# Lecture Notes: Designing a Minibinder for the Strand Edge and Helices of a Bacterial Oxidoreductase

The target is an SDR family oxidoreductase from Bacteria; the sequence shown may be one domain of it.

Target sequence: MGPFFMIKYAVPLMRNKGAIVNVSSVNAVKPAIFQGIYSATKAALINMTQTMARELAPRGIRVNALLPGLTNTQFASAIISSDEIREFAVSQIPMGRYAEPEEMAGAVLYLVSDAASFTTGASLVCDGGMLV

The binder is a minibinder of 71 residues.

Starting design: RRRRRRERRRRLRRELLDFLEFEFPLDEDAMIIFDRNGRPVLAIRSRSADGGGYDYEFYTPDDVRRRRRRR

A model of the two together, with the target as the first chain:
Amino acid sequence: MGPFFMIKYAVPLMRNKGAIVNVSSVNAVKPAIFQGIYSATKAALINMTQTMARELAPRGIRVNALLPGLTNTQFASAIISSDEIREFAVSQIPMGRYAEPEEMAGAVLYLVSDAASFTTGASLVCDGGMLV
Amino acid sequence: RRRRRRERRRRLRRELLDFLEFEFPLDEDAMIIFDRNGRPVLAIRSRSADGGGYDYEFYTPDDVRRRRRRR
Repeated sequence: MGPFFMIKYAVPLMRNKGAIVNVSSVNAVKPAIFQGIYSATKAALINMTQTMARELAPRGIRVNALLPGLTNTQFASAIISSDEIREFAVSQIPMGRYAEPEEMAGAVLYLVSDAASFTTGASLVCDGGMLV
Repeated sequence: RRRRRRERRRRLRRELLDFLEFEFPLDEDAMIIFDRNGRPVLAIRSRSADGGGYDYEFYTPDDVRRRRRRR
């Protein structure tokens, strides 16, 4: 369903040997009570990424996923500015902090660069260890 | 030539930051793709209101910046 529609509509806009990064929202907050839904969404993104990577490899187009954790953005500011909500969210993160957007931008830059020339179908989790 | 390459990387980094801060519903998917000229485009996939499929919206870096200034 999803990957074939994306291939049909997005790929004509791309040159050969391009790159695609599939991204869930960087502003997702994962309270413990919704952990099951969050995990299923991540699994669907991973599966879609692998399918697209397989289909587009003959064109030299690499397809990878970025799975961000809690990130300091304008959307998340209300959540992060509350001491109670922030402390709870951060307690679920082994690295003990939320990320800055620059940390996610760096991951995207790697995935679309020649440094990642042999990387396709991969998922890069940048969540401070939250899902481990 | 080295200066131009460094400037392109700085611009791309800023554009990616704008894309990553772009607000969209949690049940929608985002893609960062590079067009025929090697420029980044943000593509957002949403479920069609009639339930028959998906709608796709494409945003250039300028489109994303215009949206952010509307606050």

Consider the chemical problem first. The target offers a β-strand, running through Ala19, Val21 and Val23, whose backbone can pair with a strand from a partner. On either side lie helices with largely greasy surfaces: Pro101, Met104, Ala105, Val108, Leu109 and Val112 on one, Met6, Tyr9, Ala10, Leu13 and Met14 on another. Polar and charged groups, such as Glu102, Arg15, Lys17 and Gln74, dot the rim. A binder must therefore satisfy a strand's backbone and bury oily side chains together. The starting design lays its strand 1 along the target strand, rests helix 1 on the first helical surface, and reaches the second with strand 3.

Nothing here was measured: the structures are models, and each verdict on binding is a prediction drawn from a computed score of the modelled interface. Each variant below carries one replacement and is compared with the running best, which at first is the starting design.

(1) The replacement is A30L, in strand 1. It is predicted to render the binder neither more nor less potent at binding the target, so the running best stays as it is. Ala30 pairs backbone to backbone with the target's Val23. Leu30 keeps that pairing and adds side-chain contact with the same valine. Elsewhere, the binder's Arg13 loses its contact with Leu109 and Arg71 its hydrogen bond to Gln74. The extra greasy contact is probably too small, or too offset by these losses, to matter.

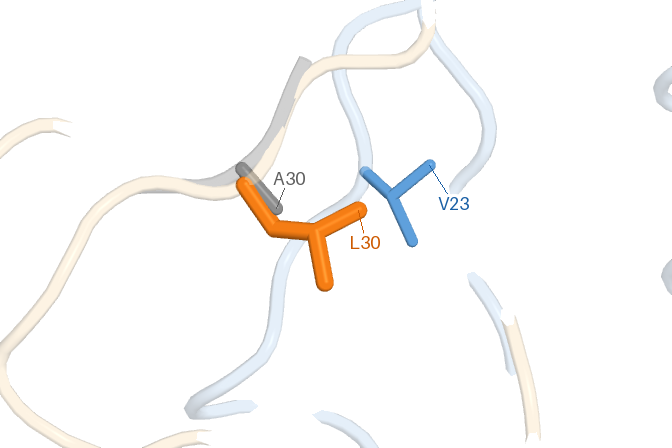
Close-up of A30L, with the old side chain in gray, the new one in orange and the target's Val23 in blue. In every panel, a dashed line is a polar contact in that particular model; the text follows the consensus of the predictions, so the two can differ.

(2) The replacement is I33R, also in strand 1. If the binder is given I33R, it will likely bind the target worse, and the running best is kept. Ile33 rests against the target's Ile20, one oily side chain on another. With Arg33 the model no longer settles on a trustworthy placement, so no new contacts can be read. A plausible reason is that a long, charged side chain is poorly suited to a spot where isoleucine meets isoleucine.

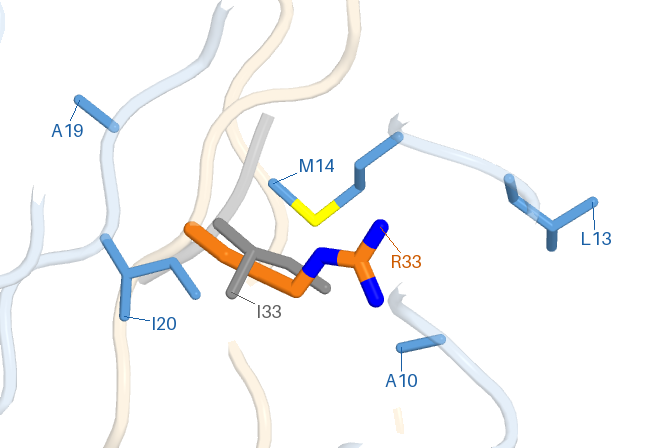
Close-up of I33R beside the target's Ala10, Leu13, Met14, Ala19 and Ile20.

(3) The replacement is L20N, in helix 1. In the L20N variant, the bond with the target is predicted to be far weaker than in the running best, which carries on unchanged. Leu20 nestles against the target's Met104 and Ala105. Asn20 leaves the model without a dependable pose. Asparagine is shorter than leucine in reach and carries a polar amide, which likely gains little from these nonpolar neighbors and pays a price for being buried among them.

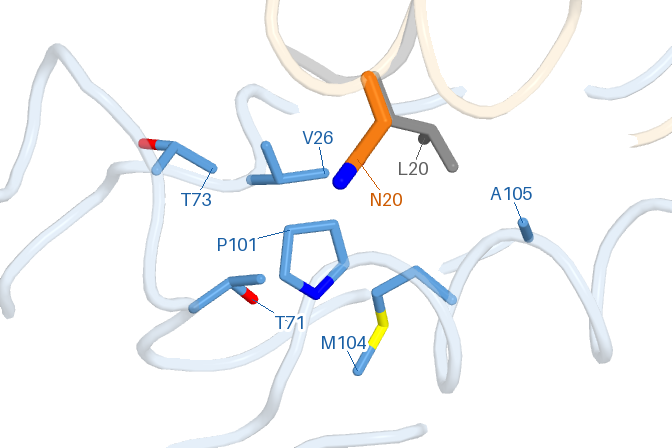
Close-up of L20N, laid onto the earlier design's pose, with the target's Val26, Thr71, Thr73, Pro101, Met104 and Ala105.

(4) The replacement is D35Y, near the end of strand 1. Variant D35Y: predicted target affinity versus the running best, lower. The running best is retained. Asp35 only brushes the target's Leu13 and Arg15, yet replacing it costs the model its confidence in the pose. One possible reason is charge: aspartate is negative and Arg15 positive, and tyrosine gives up that attraction. The original contact is slight, however, so this explanation is tentative.

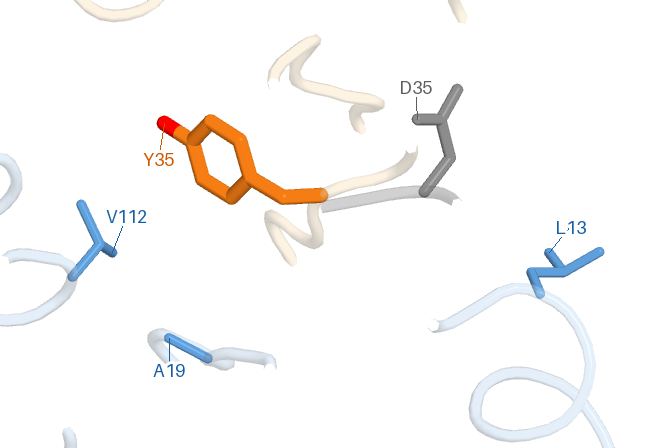
Close-up of D35Y, laid onto the earlier design's pose, with the target's Leu13, Ala19 and Val112.

(5) The replacement is L16N, one helical turn before position 20. It is predicted to render the binder much less potent at binding the target, and it is not carried forward. Leu16 sits against the target's Val108 and Leu109. With Asn16, the model finds no pose it can stand behind. The likely reason is the one offered for L20N: a polar amide is a poor substitute for leucine where the partners are aliphatic.

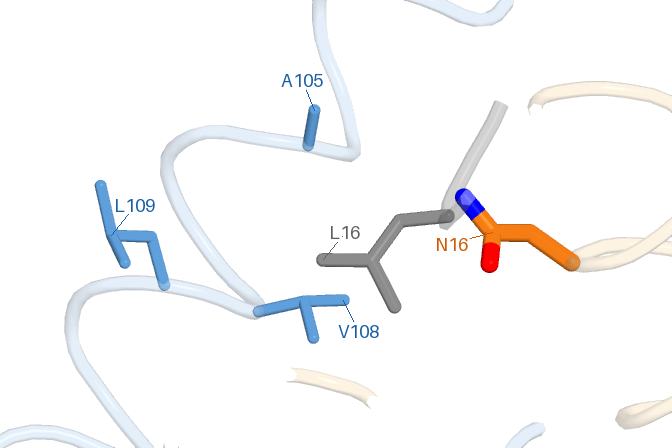
Close-up of L16N beside the target's Ala105, Val108 and Leu109.

(6) The replacement is F34V, in strand 1. If the binder is given F34V, it will likely bind the target far better, and this variant becomes the running best. Phe34 touches the target's Val112. Val34 keeps that contact and adds a backbone-to-backbone hydrogen bond with Ala19. Elsewhere, Arg9 now reaches Leu109 and Phe58 reaches Tyr9, while Arg71 loses its hydrogen bond to Gln74. The smaller side chain may let the two strands pair more closely here.

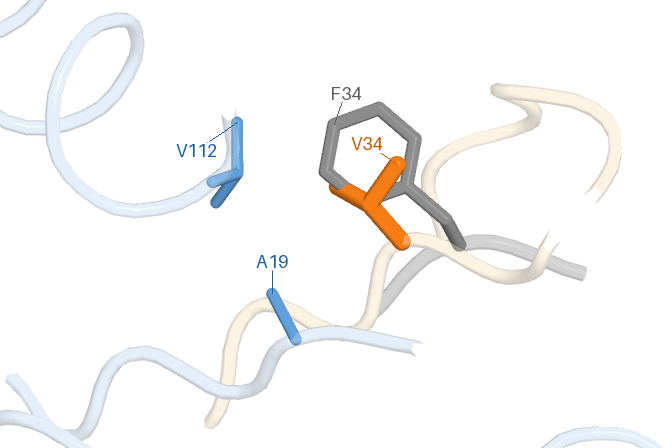
Close-up of F34V beside the target's Ala19 and Val112.

(7) The replacement is P25D, at the end of helix 1. In the P25D variant, the bond with the target is predicted to be stronger than in the running best, so the new design, carrying both F34V and P25D, takes over. Pro25 has no steady contact with the target, and Asp25 only grazes Gln74 and Phe75. The larger changes are next door: Leu20 gains Val23, and Phe24 trades Ser25 for Pro68 and Thr73. The benefit may therefore be indirect, through a small shift of the helix end.

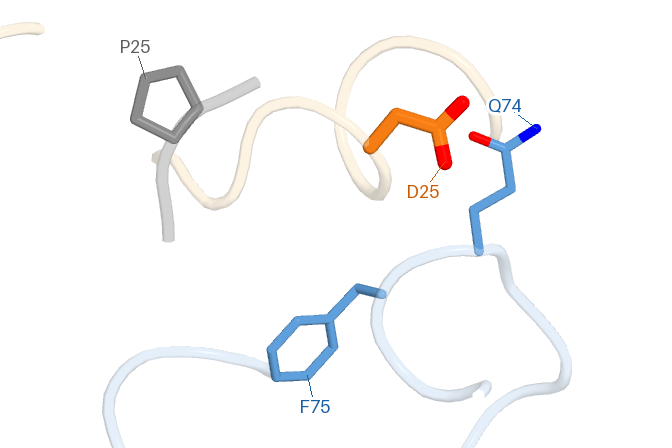
Close-up of P25D, with the old binder laid onto the new pose, beside the target's Gln74 and Phe75.

(8) The replacement is R36M, in the loop after strand 1. Variant R36M: predicted target affinity versus the running best, lower. The running best stands. Arg36 makes only light contact with the target's Asn16, Lys17 and Gly18. Met36 appears to do more, pairing with the backbone of Lys17 and resting on its side chain, while Phe58 loses Tyr9. The contacts do not explain the drop; on their face they would suggest the opposite. A longer contact list is not always a better interface.

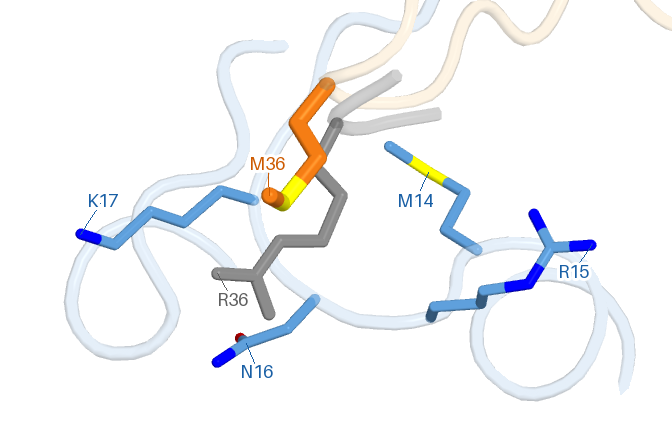
Close-up of R36M beside the target's Met14, Arg15, Asn16 and Lys17.

(9) The replacement is N37D, in the same loop. It is predicted to render the binder neither more nor less potent at binding the target, and the running best is unchanged. Neither Asn37 nor Asp37 holds a steady contact with the target, so a neutral result is unsurprising. Phe58 again loses its contact with Tyr9, here without a predicted penalty. That makes it unlikely that this loss alone accounts for the decline seen with R36M.

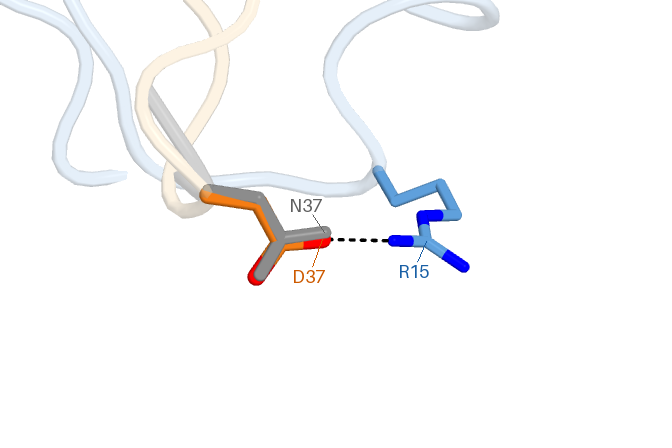
Close-up of N37D, with the target's Arg15 drawn.

(10) The replacement is D63E, in helix 2. If the binder is given D63E, it will likely bind the target no differently, and the running best remains. Neither residue has a steady contact with the target, and no contact changes elsewhere. The replacement is also mild: both side chains are negatively charged, and glutamate is merely longer by one carbon. A position this far from the interface has little direct means of influencing it.

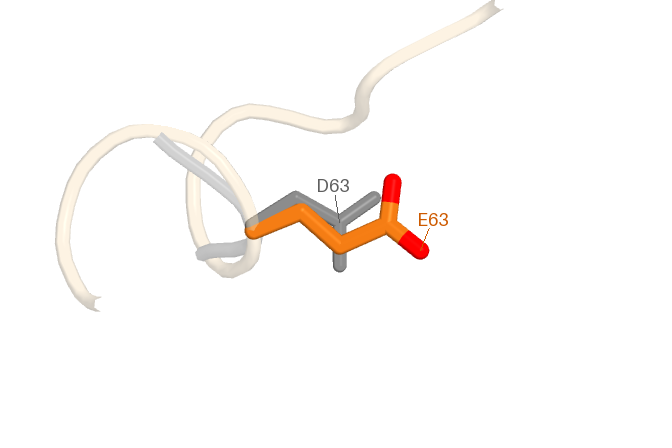
Close-up of D63E, where no target residue is close enough to be drawn.

(11) The replacement is V34Y, back in strand 1. In the V34Y variant, the bond with the target is predicted to be far weaker than in the running best, which is kept. Val34 supplies the backbone hydrogen bond with Ala19 and touches Val112. With Tyr34, the model loses any reliable pose. Set beside F34V, this suggests that bulk is the problem: valine is preferred to both large aromatic side chains tried at this position.

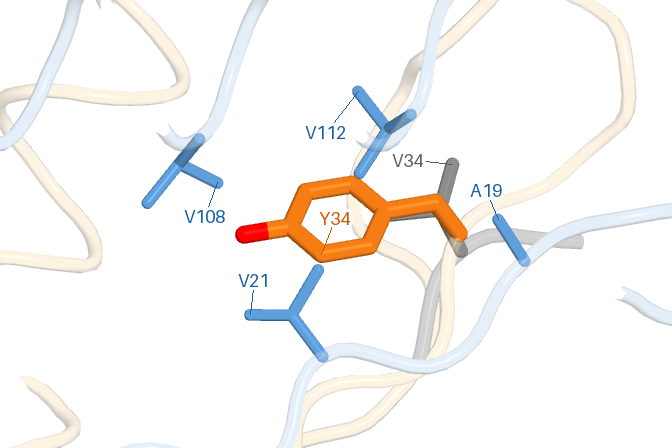
Close-up of V34Y beside the target's Ala19, Val21, Val108 and Val112.

(12) The replacement is R45Y, in strand 2. Variant R45Y: predicted target affinity versus the running best, similar. The running best is not replaced. Arg45 makes a glancing contact with the target's Met48, whereas Tyr45 settles against Met6. Asp25 also gains a hydrogen bond to the backbone of Gln74. An aromatic ring beside methionine is reasonable chemistry, but the gain is probably too peripheral to shift the prediction.

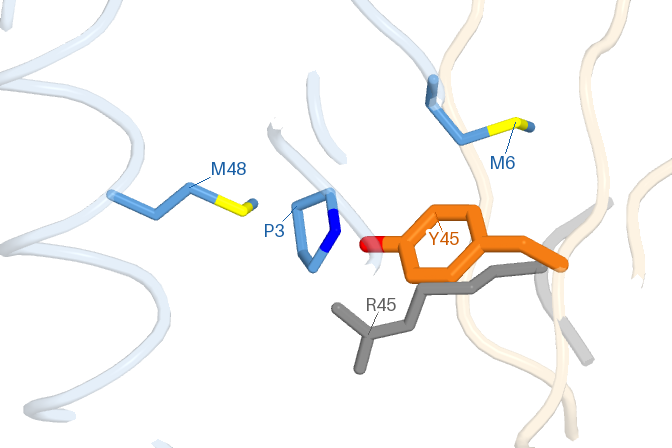
Close-up of R45Y beside the target's Pro3, Met6 and Met48.

(13) The replacement is L20R, in helix 1. It is predicted to render the binder much less potent at binding the target, and the running best holds. Leu20 now touches four target residues: Val23, Met104, Ala105 and Val108. Arg20 gives up all four and leans on Pro101 instead. Its neighbors suffer too, with Glu21 losing Pro101 and Phe24 losing Pro68 and Met104, though Ile32 gains Val108. A charged side chain probably cannot stay in this oily pocket without a cost.

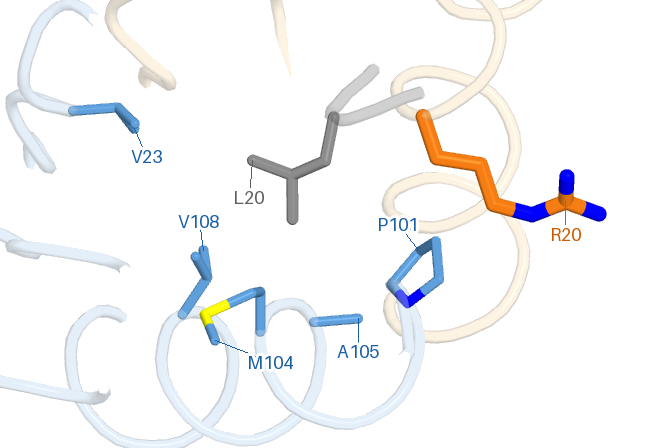
Close-up of L20R beside the target's Val23, Pro101, Met104, Ala105 and Val108.

(14) The replacement is D27G, in the loop between helix 1 and strand 1. If the binder is given D27G, it will likely bind the target no differently, so the running best stays. The binder's Asp27 hydrogen-bonds to the target's Ser25 and Asn27. Gly27 has no side chain to do this, but its backbone makes a hydrogen bond to Ser25, and Asp25 gains one to the backbone of Gln74. These new bonds may make up for those lost.

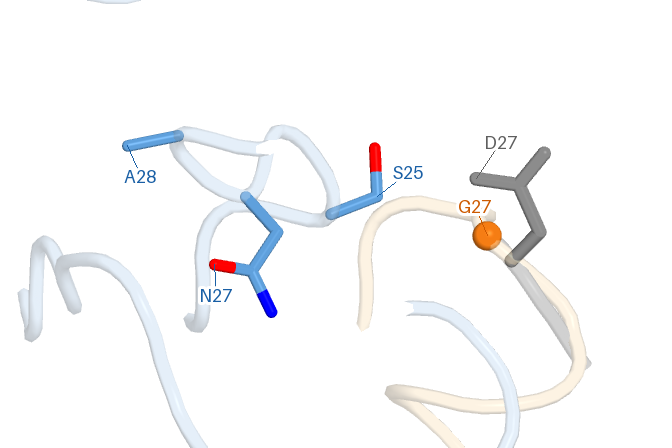
Close-up of D27G beside the target's Ser25, Asn27 and Ala28.

(15) The replacement is F58W, in strand 3. In the F58W variant, the bond with the target is predicted to be about as strong as in the running best, which is carried on. Phe58 lies against the target's Tyr9 and Leu13, and Trp58 touches the same two residues. Asp25 again picks up a hydrogen bond to the backbone of Gln74. One large aromatic side chain stands in for another, which likely explains the tie.

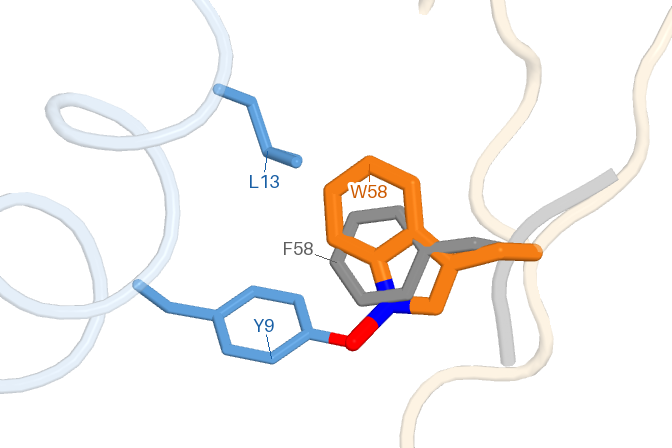
Close-up of F58W beside the target's Tyr9 and Leu13.

(16) The replacement is E21P, in the body of helix 1. Variant E21P: predicted target affinity versus the running best, lower. The running best survives. Glu21 touches the target's Pro101 but sits near Glu102, a like charge. Pro21 removes that repulsion and touches both residues, yet Leu17 loses Pro101 and Leu20 loses Val23. Proline tends to disturb a helix when placed within it, and this may outweigh the local relief.

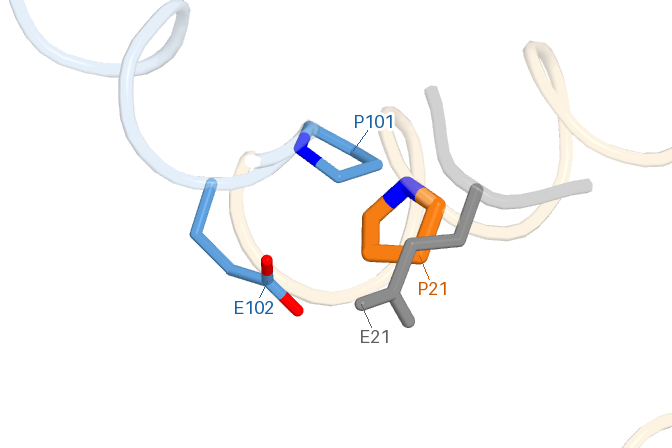
Close-up of E21P beside the target's Pro101 and Glu102.

(17) The replacement is L20I, in helix 1. It is predicted to render the binder neither more nor less potent at binding the target, and the running best is unchanged. Ile20 keeps Met104 and Ala105, gains Pro101, and gives up Val23 and Val108; Ile32 takes up Val108 in its place. Leucine and isoleucine are equal in size and equally nonpolar, which probably explains why this replacement is tolerated where asparagine and arginine are not.

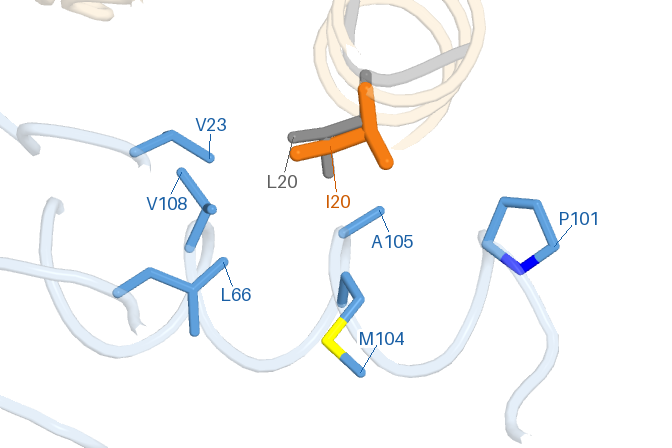
Close-up of L20I beside the target's Val23, Leu66, Pro101, Met104, Ala105 and Val108.

The overall best is the design carrying F34V and P25D, predicted to bind far better than the starting design.

Final design: RRRRRRERRRRLRRELLDFLEFEFDLDEDAMIIVDRNGRPVLAIRSRSADGGGYDYEFYTPDDVRRRRRRR

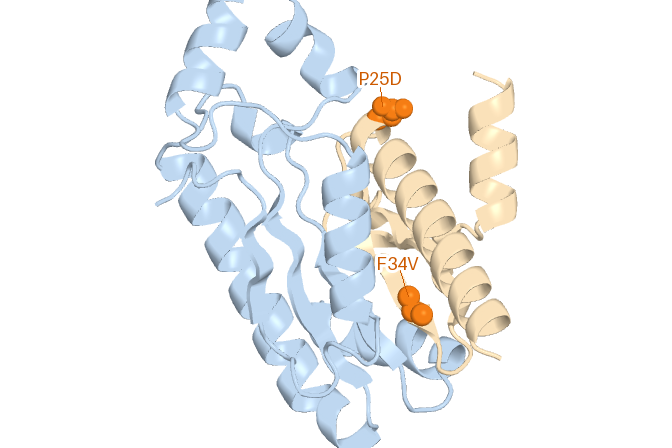
The whole final complex, with the target in pale blue, the binder in pale orange, and the side chains that differ from the start as orange spheres.

What does this target want from a binder? The predictions favor a strand that pairs with the target's strand, flanked by a greasy helix. In strand 1, Ala30, Ile32 and Val34 pair with the backbones of Val23, Val21 and Ala19. Position 34 favors compact valine over phenylalanine or tyrosine. Position 30 accepts alanine or leucine, and position 33 favors isoleucine over arginine.

In helix 1, position 20 wants an aliphatic side chain: leucine and isoleucine are predicted to do equally well, while asparagine and arginine are strongly disfavored. Position 16 likewise favors leucine over asparagine. Leu12 and Leu17 belong to the same greasy face, but no replacement tests them. Proline is best avoided at position 21, and aspartate is favored over proline at position 25, though the reason there is less clear.

In strand 3, position 58 accepts either phenylalanine or tryptophan against Tyr9 and Leu13. At the rim, the predictions favor keeping Asp35 and Arg36 over the tyrosine and methionine tried there, without a firm explanation for either. Positions 27, 37, 45 and 63 tolerate the single replacements tried. The general advice is to keep the core oily, keep side chains small where the strands need to meet, and judge a replacement by the whole interface, not by the contacts it adds.